# Shaping a minibinder for a bacterial thioredoxin family protein

The target is a bacterial thioredoxin family protein, or possibly one domain of it.

Target sequence: MDAVSYPDRAVAELIANWLVPLRLTFGNPLHREMLRGLGALWTPTLWVLDRNGREFRRETGYLEPSDLHSVLSEGVALALVSSGRAPDAEQVLDRAIGHYDAVHGARNGSWAASLRYWRGAVGYLRSGDHVALDAWWDQVRLIDGNGPWARRCV

Its site combines strands available for backbone pairing, hydrophobic side chains and flanking arginines. The 66-residue binder meets it with a strand, two helices and their connecting loops.

Starting binder: MSSKELLREYIDFAEEKLKKSGKPFLVKTDDGEVYYPGKNGDVLLTSEEFDELFEEYVEEIERRRR

Backbone model:
Amino acid sequence: MDAVSYPDRAVAELIANWLVPLRLTFGNPLHREMLRGLGALWTPTLWVLDRNGREFRRETGYLEPSDLHSVLSEGVALALVSSGRAPDAEQVLDRAIGHYDAVHGARNGSWAASLRYWRGAVGYLRSGDHVALDAWWDQVRLIDGNGPWARRCV
Amino acid sequence: MSSKELLREYIDFAEEKLKKSGKPFLVKTDDGEVYYPGKNGDVLLTSEEFDELFEEYVEEIERRRR
Repeated sequence: MDAVSYPDRAVAELIANWLVPLRLTFGNPLHREMLRGLGALWTPTLWVLDRNGREFRRETGYLEPSDLHSVLSEGVALALVSSGRAPDAEQVLDRAIGHYDAVHGARNGSWAASLRYWRGAVGYLRSGDHVALDAWWDQVRLIDGNGPWARRCV
Repeated sequence: MSSKELLREYIDFAEEKLKKSGKPFLVKTDDGEVYYPGKNGDVLLTSEEFDELFEEYVEEIERRRR
């Protein structure tokens, strides 16, 4: 079986709108130096970085398209917040939640809680609105009240 | 040059070459996945296009040495 994968359209659109993709391989000596600096231990690994090389998200191992979309969206949102673009970060996360829920059903799947956690946090960083934050974080608790993301909602 | 400085230089080169100023970067190691960018707005490059981008960067570095 050929190891050809076809990128999900939602993933492709996210990358087109918000990311600059780069590929590094262990087979290239200069790439290995960059990978060493990133602390690469396993393939596949992905990172979301800003233009200064600051890391906002990393994930190791295969990700199906909906999980990949969620991971990238979280990385993009964090990078946007760091650059003072919280409204854009909210937009990215709102679209990510909508996409993930369309694939898995509302508030289902492994990334449903983390997306909502970050959506609440990013909105709060922009507005200071405790009521809106609490509404998002209540959804995190509804999804998995004993889970690691619910425990972060303090 | 540190590994972080080398990466940042490659990032700067790629940002300029791809005309994608101001956006964060997705860096991915090689694996069995191959992305097939569409010409009508997909940002993913083929493996060959990524290799060409890096070769252009290496040529630019070598040119700057002189």

All structures here are predicted, and effects on binding are computed from them, not measured. Each variant is built from and compared with the current lead, initially the starting binder. Residues belong to the binder unless labelled as the target's.

## The strand and its flanking helices

Problem: Does the variant with Glu15 to Ile, Pro24 to Val and Val27 to Asp enhance binding to the target?

Solution: No, it reduces predicted binding. In the lead, Glu15 forms a salt bridge with target Arg51, while Pro24 and Val27 meet hydrophobic side chains. The variant cannot be placed reliably. Burying Asp27 may be costly, but no edit is isolated.

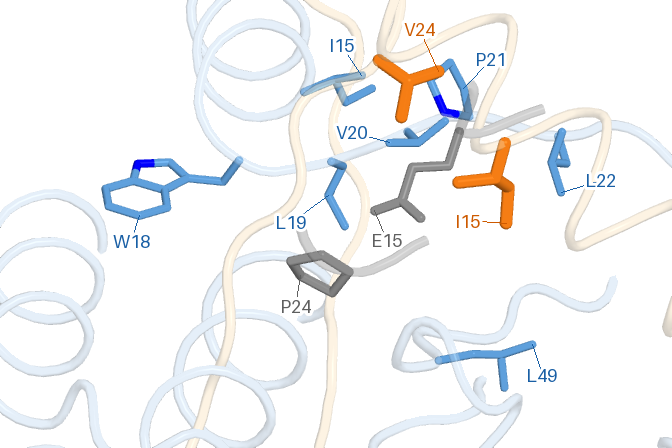
Pro24 to Val and Glu15 to Ile, overlaid on the earlier pose near target Leu19 and Val20, with old side chains gray, new ones orange and target residues blue. The close-ups each come from a single predicted structure, whose polar contacts are dashed; some don't hold up in repeat predictions, and the text doesn't count them.

Problem: Could Phe50 to Tyr give the binder a tighter hold?

Solution: No, the predicted hold stays similar. This second-helix ring still rests against target Pro21 and Leu22. It trades packing against target Arg23 for a hydrogen bond to the target's Pro21 backbone, apparently an even exchange. The lead keeps Phe50.

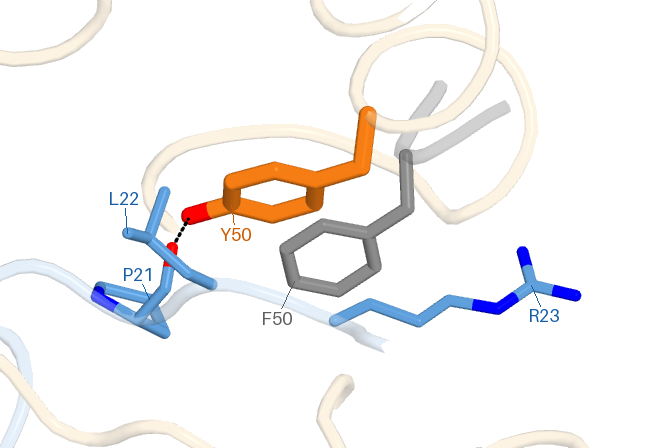
Phe50 to Tyr beside target Pro21, Leu22 and Arg23.

Problem: Should I expect Leu18 to Trp and Val27 to Trp to leave binding intact, or change it?

Solution: Expect a change for the worse. Leu18 only grazes the target, but Val27 nestles among target Leu22, Leu24, Trp47 and Leu49. Tryptophan may overfill that space, though no dependable model confirms this.

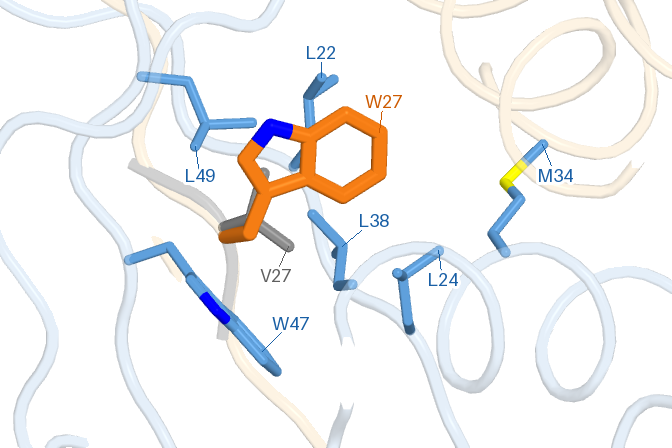
Val27 to Trp among target Leu22, Leu24, Trp47 and Leu49.

Problem: Does the Thr29 to Leu variant enhance binding?

Solution: Yes, it enhances predicted binding. This strand position loses its side-chain hydrogen bond to target Thr45 but keeps the backbone pairing. Leucine retains contact with target Leu35 and Trp47 and adds target Thr25, Phe26 and Thr43, so broader packing probably repays the loss. This becomes the current lead.

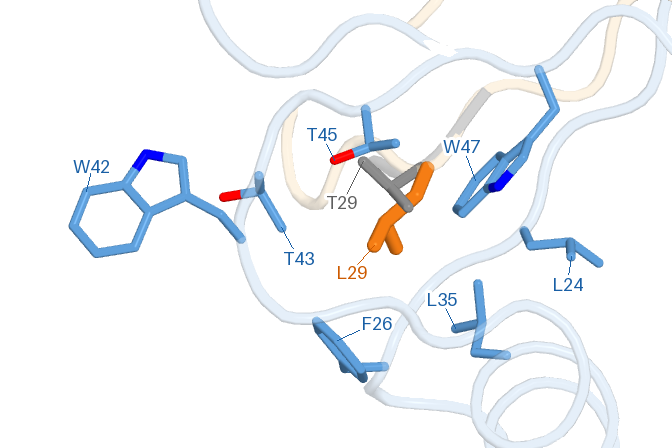
Thr29 to Leu near target Phe26, Leu35, Thr43 and Trp47.

Problem: Could Glu15 to Leu tighten the hold?

Solution: No, the predicted hold is far looser, and the binder's placement becomes uncertain. Leucine cannot replace the first helix's salt bridge from Glu15 to target Arg51, suggesting that this charge pair matters.

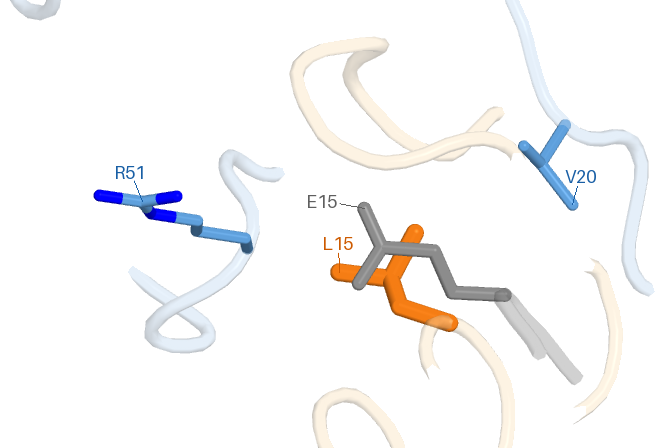
Glu15 to Leu beside target Val20 and Arg51.

Problem: Should I expect Leu26 to Arg, Leu29 to Thr and Phe50 to Leu to change binding?

Solution: Yes, much for the worse in the prediction, which offers no trustworthy pose. Leu26 sits against target Ile15, Leu19 and Leu72, probably a poor home for a charge. The other edits also alter packing residues and may contribute.

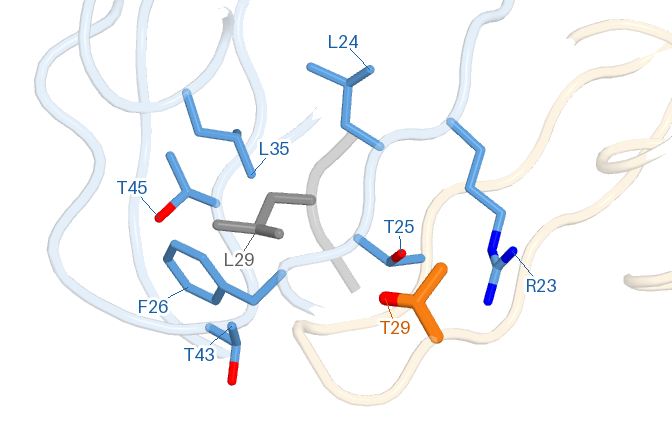
Leu29 to Thr, overlaid on the earlier pose near target Phe26, Leu35 and Thr45.

Problem: Does the Leu6 to Asp variant enhance binding?

Solution: No, it greatly reduces predicted binding. On the first helix, Leu6 lies against target Glu33 and Met34. Aspartate plausibly sacrifices hydrophobic packing and repels that glutamate, although the new arrangement is unresolved.

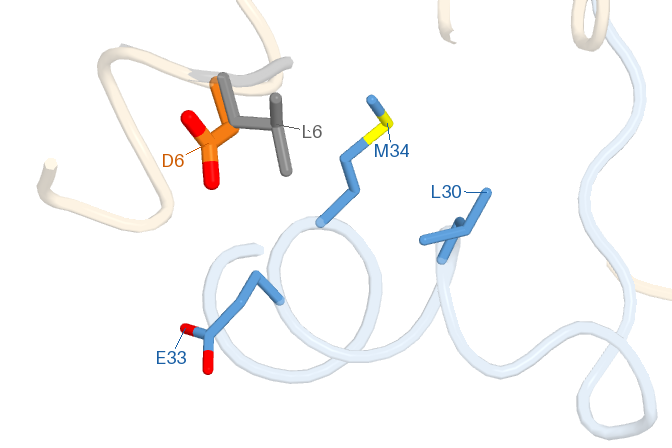
Leu6 to Asp beside target Leu30, Glu33 and Met34.

Problem: Could Asp30 to Leu give a tighter hold?

Solution: No, a much looser hold is predicted, with no settled placement. Asp30 ends the strand and pairs with target Leu24 through its backbone. Leucine could do likewise, so that contact does not explain the loss.

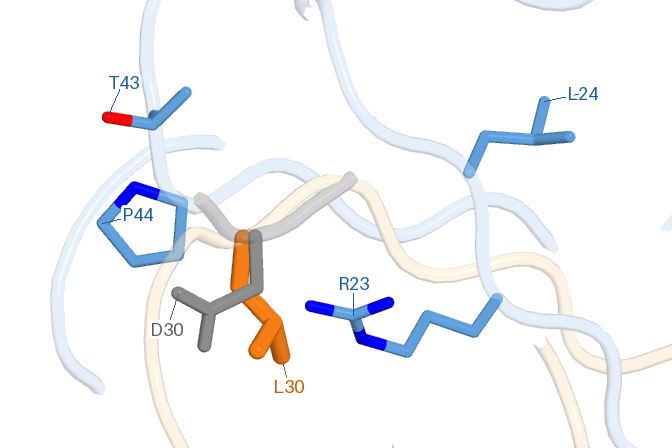
Asp30 to Leu near target Arg23 and Leu24.

## The helices and the long loop

Problem: Should I expect Leu45 to Met and Ile61 to Arg to leave binding intact, or change it?

Solution: Expect a change for the better. Loop position 45 skims target Pro21 before and after, while Arg61 on the second helix newly brushes target Leu30. Elsewhere, Asp51 loses its salt bridge to target Arg23, and Glu48 approaches the like-charged target Asp2. These contacts leave the gain unexplained. Both edits carry forward.

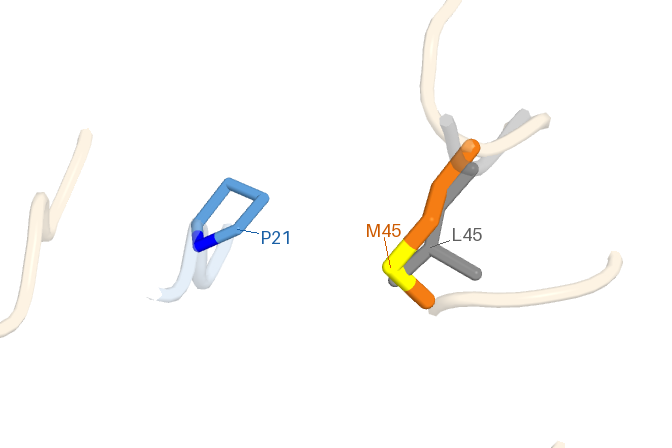
Leu45 to Met beside target Pro21.

Problem: Does the variant with Ser47 to Asp and Phe50 to Leu enhance binding?

Solution: Yes, it enhances predicted binding. Ser47 hardly reached the target, whereas Asp47 forms a salt bridge with target Arg23. The smaller Leu50 lets go of target Leu22 but keeps target Pro21 and Arg23. Arg8 and Lys20 also gain hydrogen bonds to the target backbone. Charge pairing may help, but the edits are not separated. Both enter the current lead.

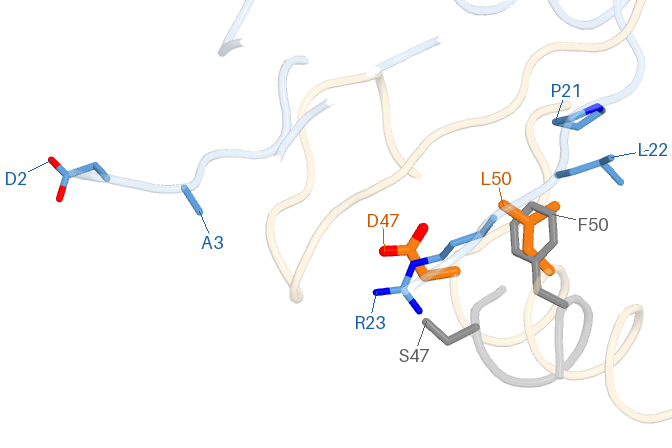
Ser47 to Asp and Phe50 to Leu near target Pro21, Leu22 and Arg23.

Problem: Could Leu7 to Ala and Tyr36 to Asn tighten the hold?

Solution: No, the modelled hold is far looser. Ala7 still touches target Met34 but falls short of target Leu38, and loop residue 36 loses target Ile15. Arg8 also loses its hydrogen bonds. Reduced hydrophobic coverage at either edited position could be responsible.

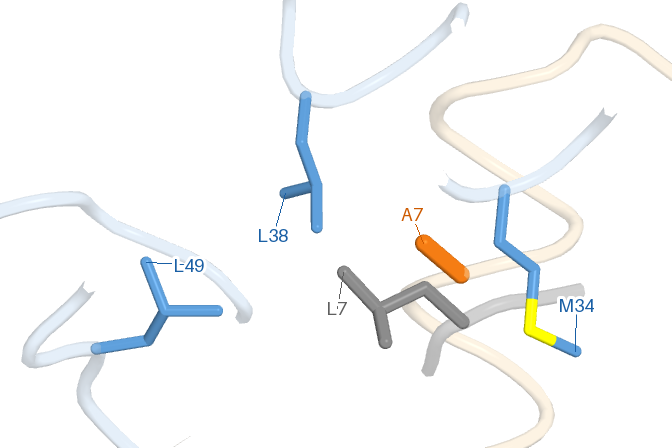
Leu7 to Ala near target Met34, Leu38 and Leu49.

## Hydrophobic patches across the site

Problem: Should I expect Lys28 to Arg and Leu29 to Thr to leave binding intact?

Solution: No, expect a change for the worse. Arg28 keeps the backbone pairing and stays near the like-charged target Arg23, but no longer packs against it. Thr29 regains its side-chain hydrogen bond to target Thr45, while its packing shrinks to target Trp47. Lost packing may outweigh that bond in this setting.

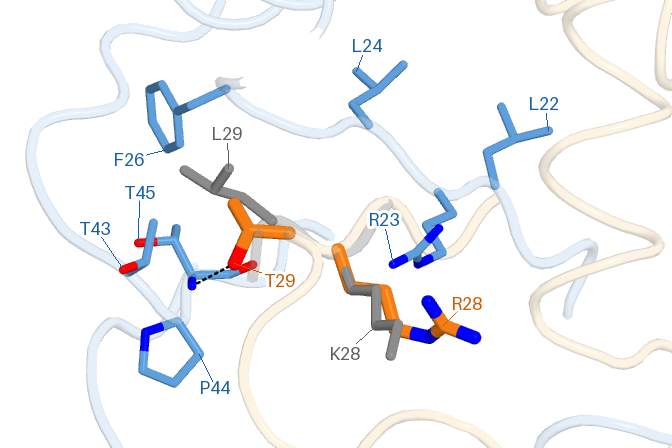
Lys28 to Arg and Leu29 to Thr near target Arg23, Phe26 and Thr45.

Problem: Does the variant with Ile11 to Pro and Leu44 to Phe enhance binding?

Solution: No, predicted binding falls sharply, and no reliable complex emerges. In the lead, Ile11 leans on target Arg51, and Leu44 on target Ala12 and Ile15. Proline probably disrupts the first helix, though phenylalanine could also crowd the loop.

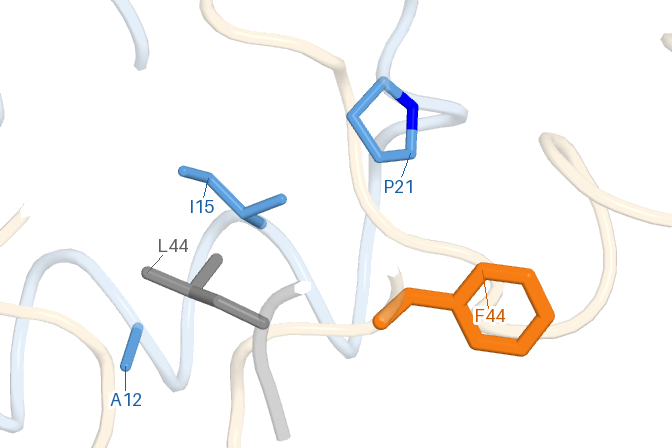
Leu44 to Phe, overlaid on the earlier pose near target Ala12 and Ile15.

Problem: Could Leu6 to Glu and Leu50 to Val give a tighter hold?

Solution: No, the predicted hold is much looser. Glu6 keeps target Met34 but loses target Glu33, and Arg8 loses its hydrogen bonds. Val50 retains leucine's partners and adds target Leu22. Given the Asp6 result, the acid at position 6 is the likelier cause.

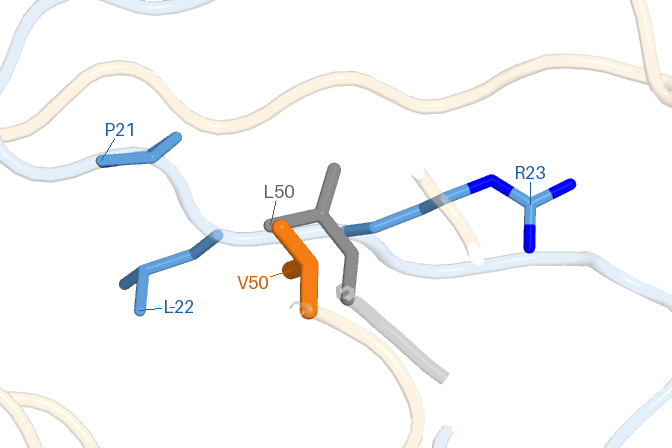
Leu50 to Val beside target Pro21, Leu22 and Arg23.

Problem: Should I expect Tyr10 to Phe and Val27 to Glu to change binding?

Solution: Yes, expect a large change for the worse. Tyr10 contacts target Leu22 and Met34, and phenylalanine preserves its ring. Glu27 brings charge to a hydrophobic strand position and seems more disruptive, but the pose is too uncertain to tell.

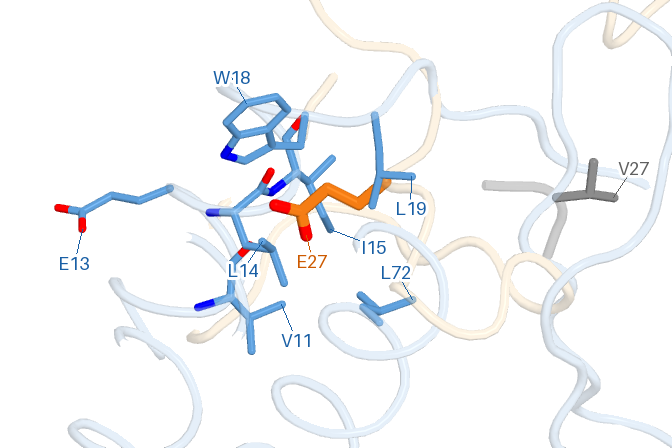
Val27 to Glu, overlaid on the earlier pose, with target Ile15, Trp18 and Leu19.

## The strand and its adjoining loop

Problem: Does the variant with Phe25 to Ala, Lys28 to Arg and Leu29 to Ala enhance binding?

Solution: Yes, it enhances predicted binding. Ala25 gives up the ring's packing, including target Val20 and Leu22, and Ala29 packs only against target Trp47, yet both keep their backbone bonds. Arg28 adds target Val4 and Leu46, Asp30 gains backbone pairing with target Phe26, and Glu15 and Leu18 settle against target Val20 and Pro21, respectively. Smaller side chains may let the binder seat more closely, although no single edit can be credited. All three carry forward.

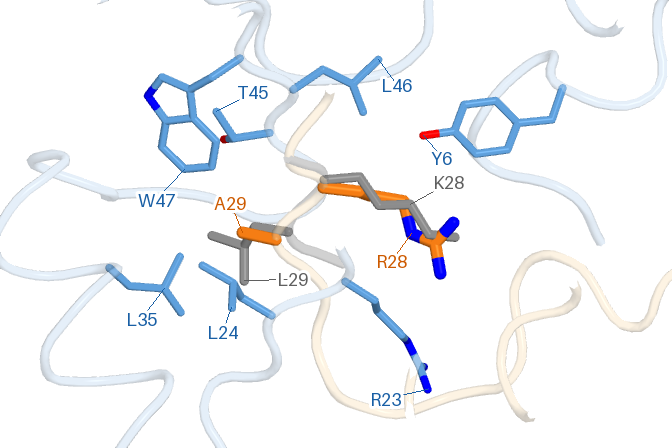
Lys28 to Arg and Leu29 to Ala near target Arg23, Thr45, Leu46 and Trp47.

Problem: Could Glu33 to Lys and Arg61 to Tyr tighten the hold?

Solution: No, a far looser hold is predicted. Loop residue 33 loses its backbone hydrogen bond to target Arg23, position 61 loses its light touch on target Leu30, and Asp30 unpairs from target Phe26. Repulsion between Lys33 and target Arg23 may contribute.

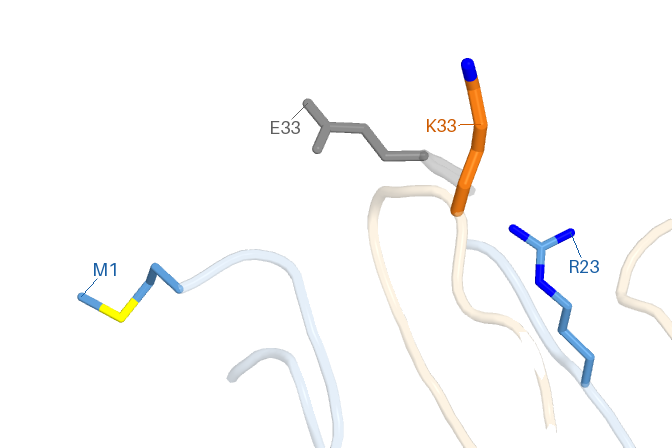
Glu33 to Lys near target Met1 and Arg23.

Problem: Should I expect Asp30 to Thr to leave binding intact, or change it?

Solution: Expect a change for the worse. In the current lead, Asp30 forms a salt bridge with target Arg23. Threonine merely rests against that arginine and keeps backbone pairing with target Leu24 but not target Phe26. Together with the leucine variant, this suggests that aspartate's charge or shape steadies the strand's end.

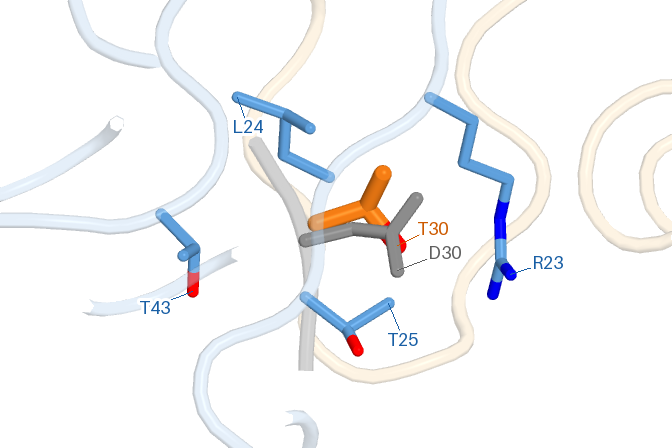
Asp30 to Thr beside target Arg23, Leu24 and Thr25.

## The whole interface

The best design is the lead carrying Phe25 to Ala, Lys28 to Arg, Thr29 to Ala, Leu45 to Met, Ser47 to Asp, Phe50 to Leu and Ile61 to Arg. Its interface is confidently modelled, and its predicted binding is far better than the starting binder's.

Best design: MSSKELLREYIDFAEEKLKKSGKPALVRADDGEVYYPGKNGDVLMTDEELDELFEEYVEERERRRR

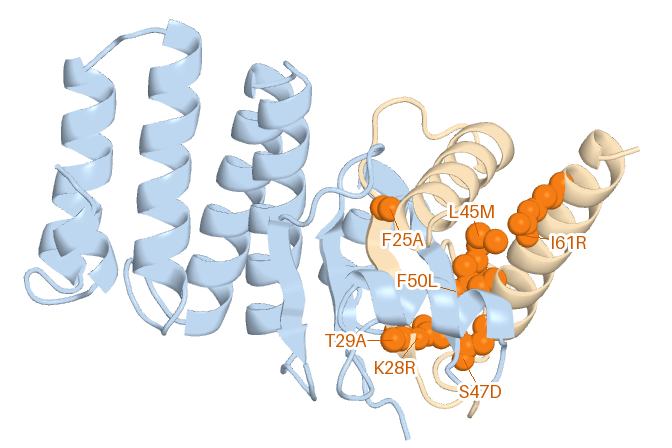
The final complex, with the target pale blue, the binder pale orange and side chains that differ from the start as orange spheres.

The predictions favor a strand at positions 25 to 30 that pairs with the target backbone, with hydrophobic Leu26, compact Val27 and Asp30 at its end. Leucine beats threonine at 29, yet bulk is not essential: alanines at 25 and 29 do better in combination with Arg28.

Around the strand, they favor leucines at 6 and 7 against the target's Met34 helix, Glu15 facing target Arg51, and acidic residues around target Arg23. Position 50 accommodates an aromatic ring or, alongside Asp47, leucine.

They disfavor an acid at 6 and removal of the acids at 15 or 30. Less directly, through combined edits, they also warn against charge at 26 or 27, tryptophan at 27, proline within the first helix and lysine at 33.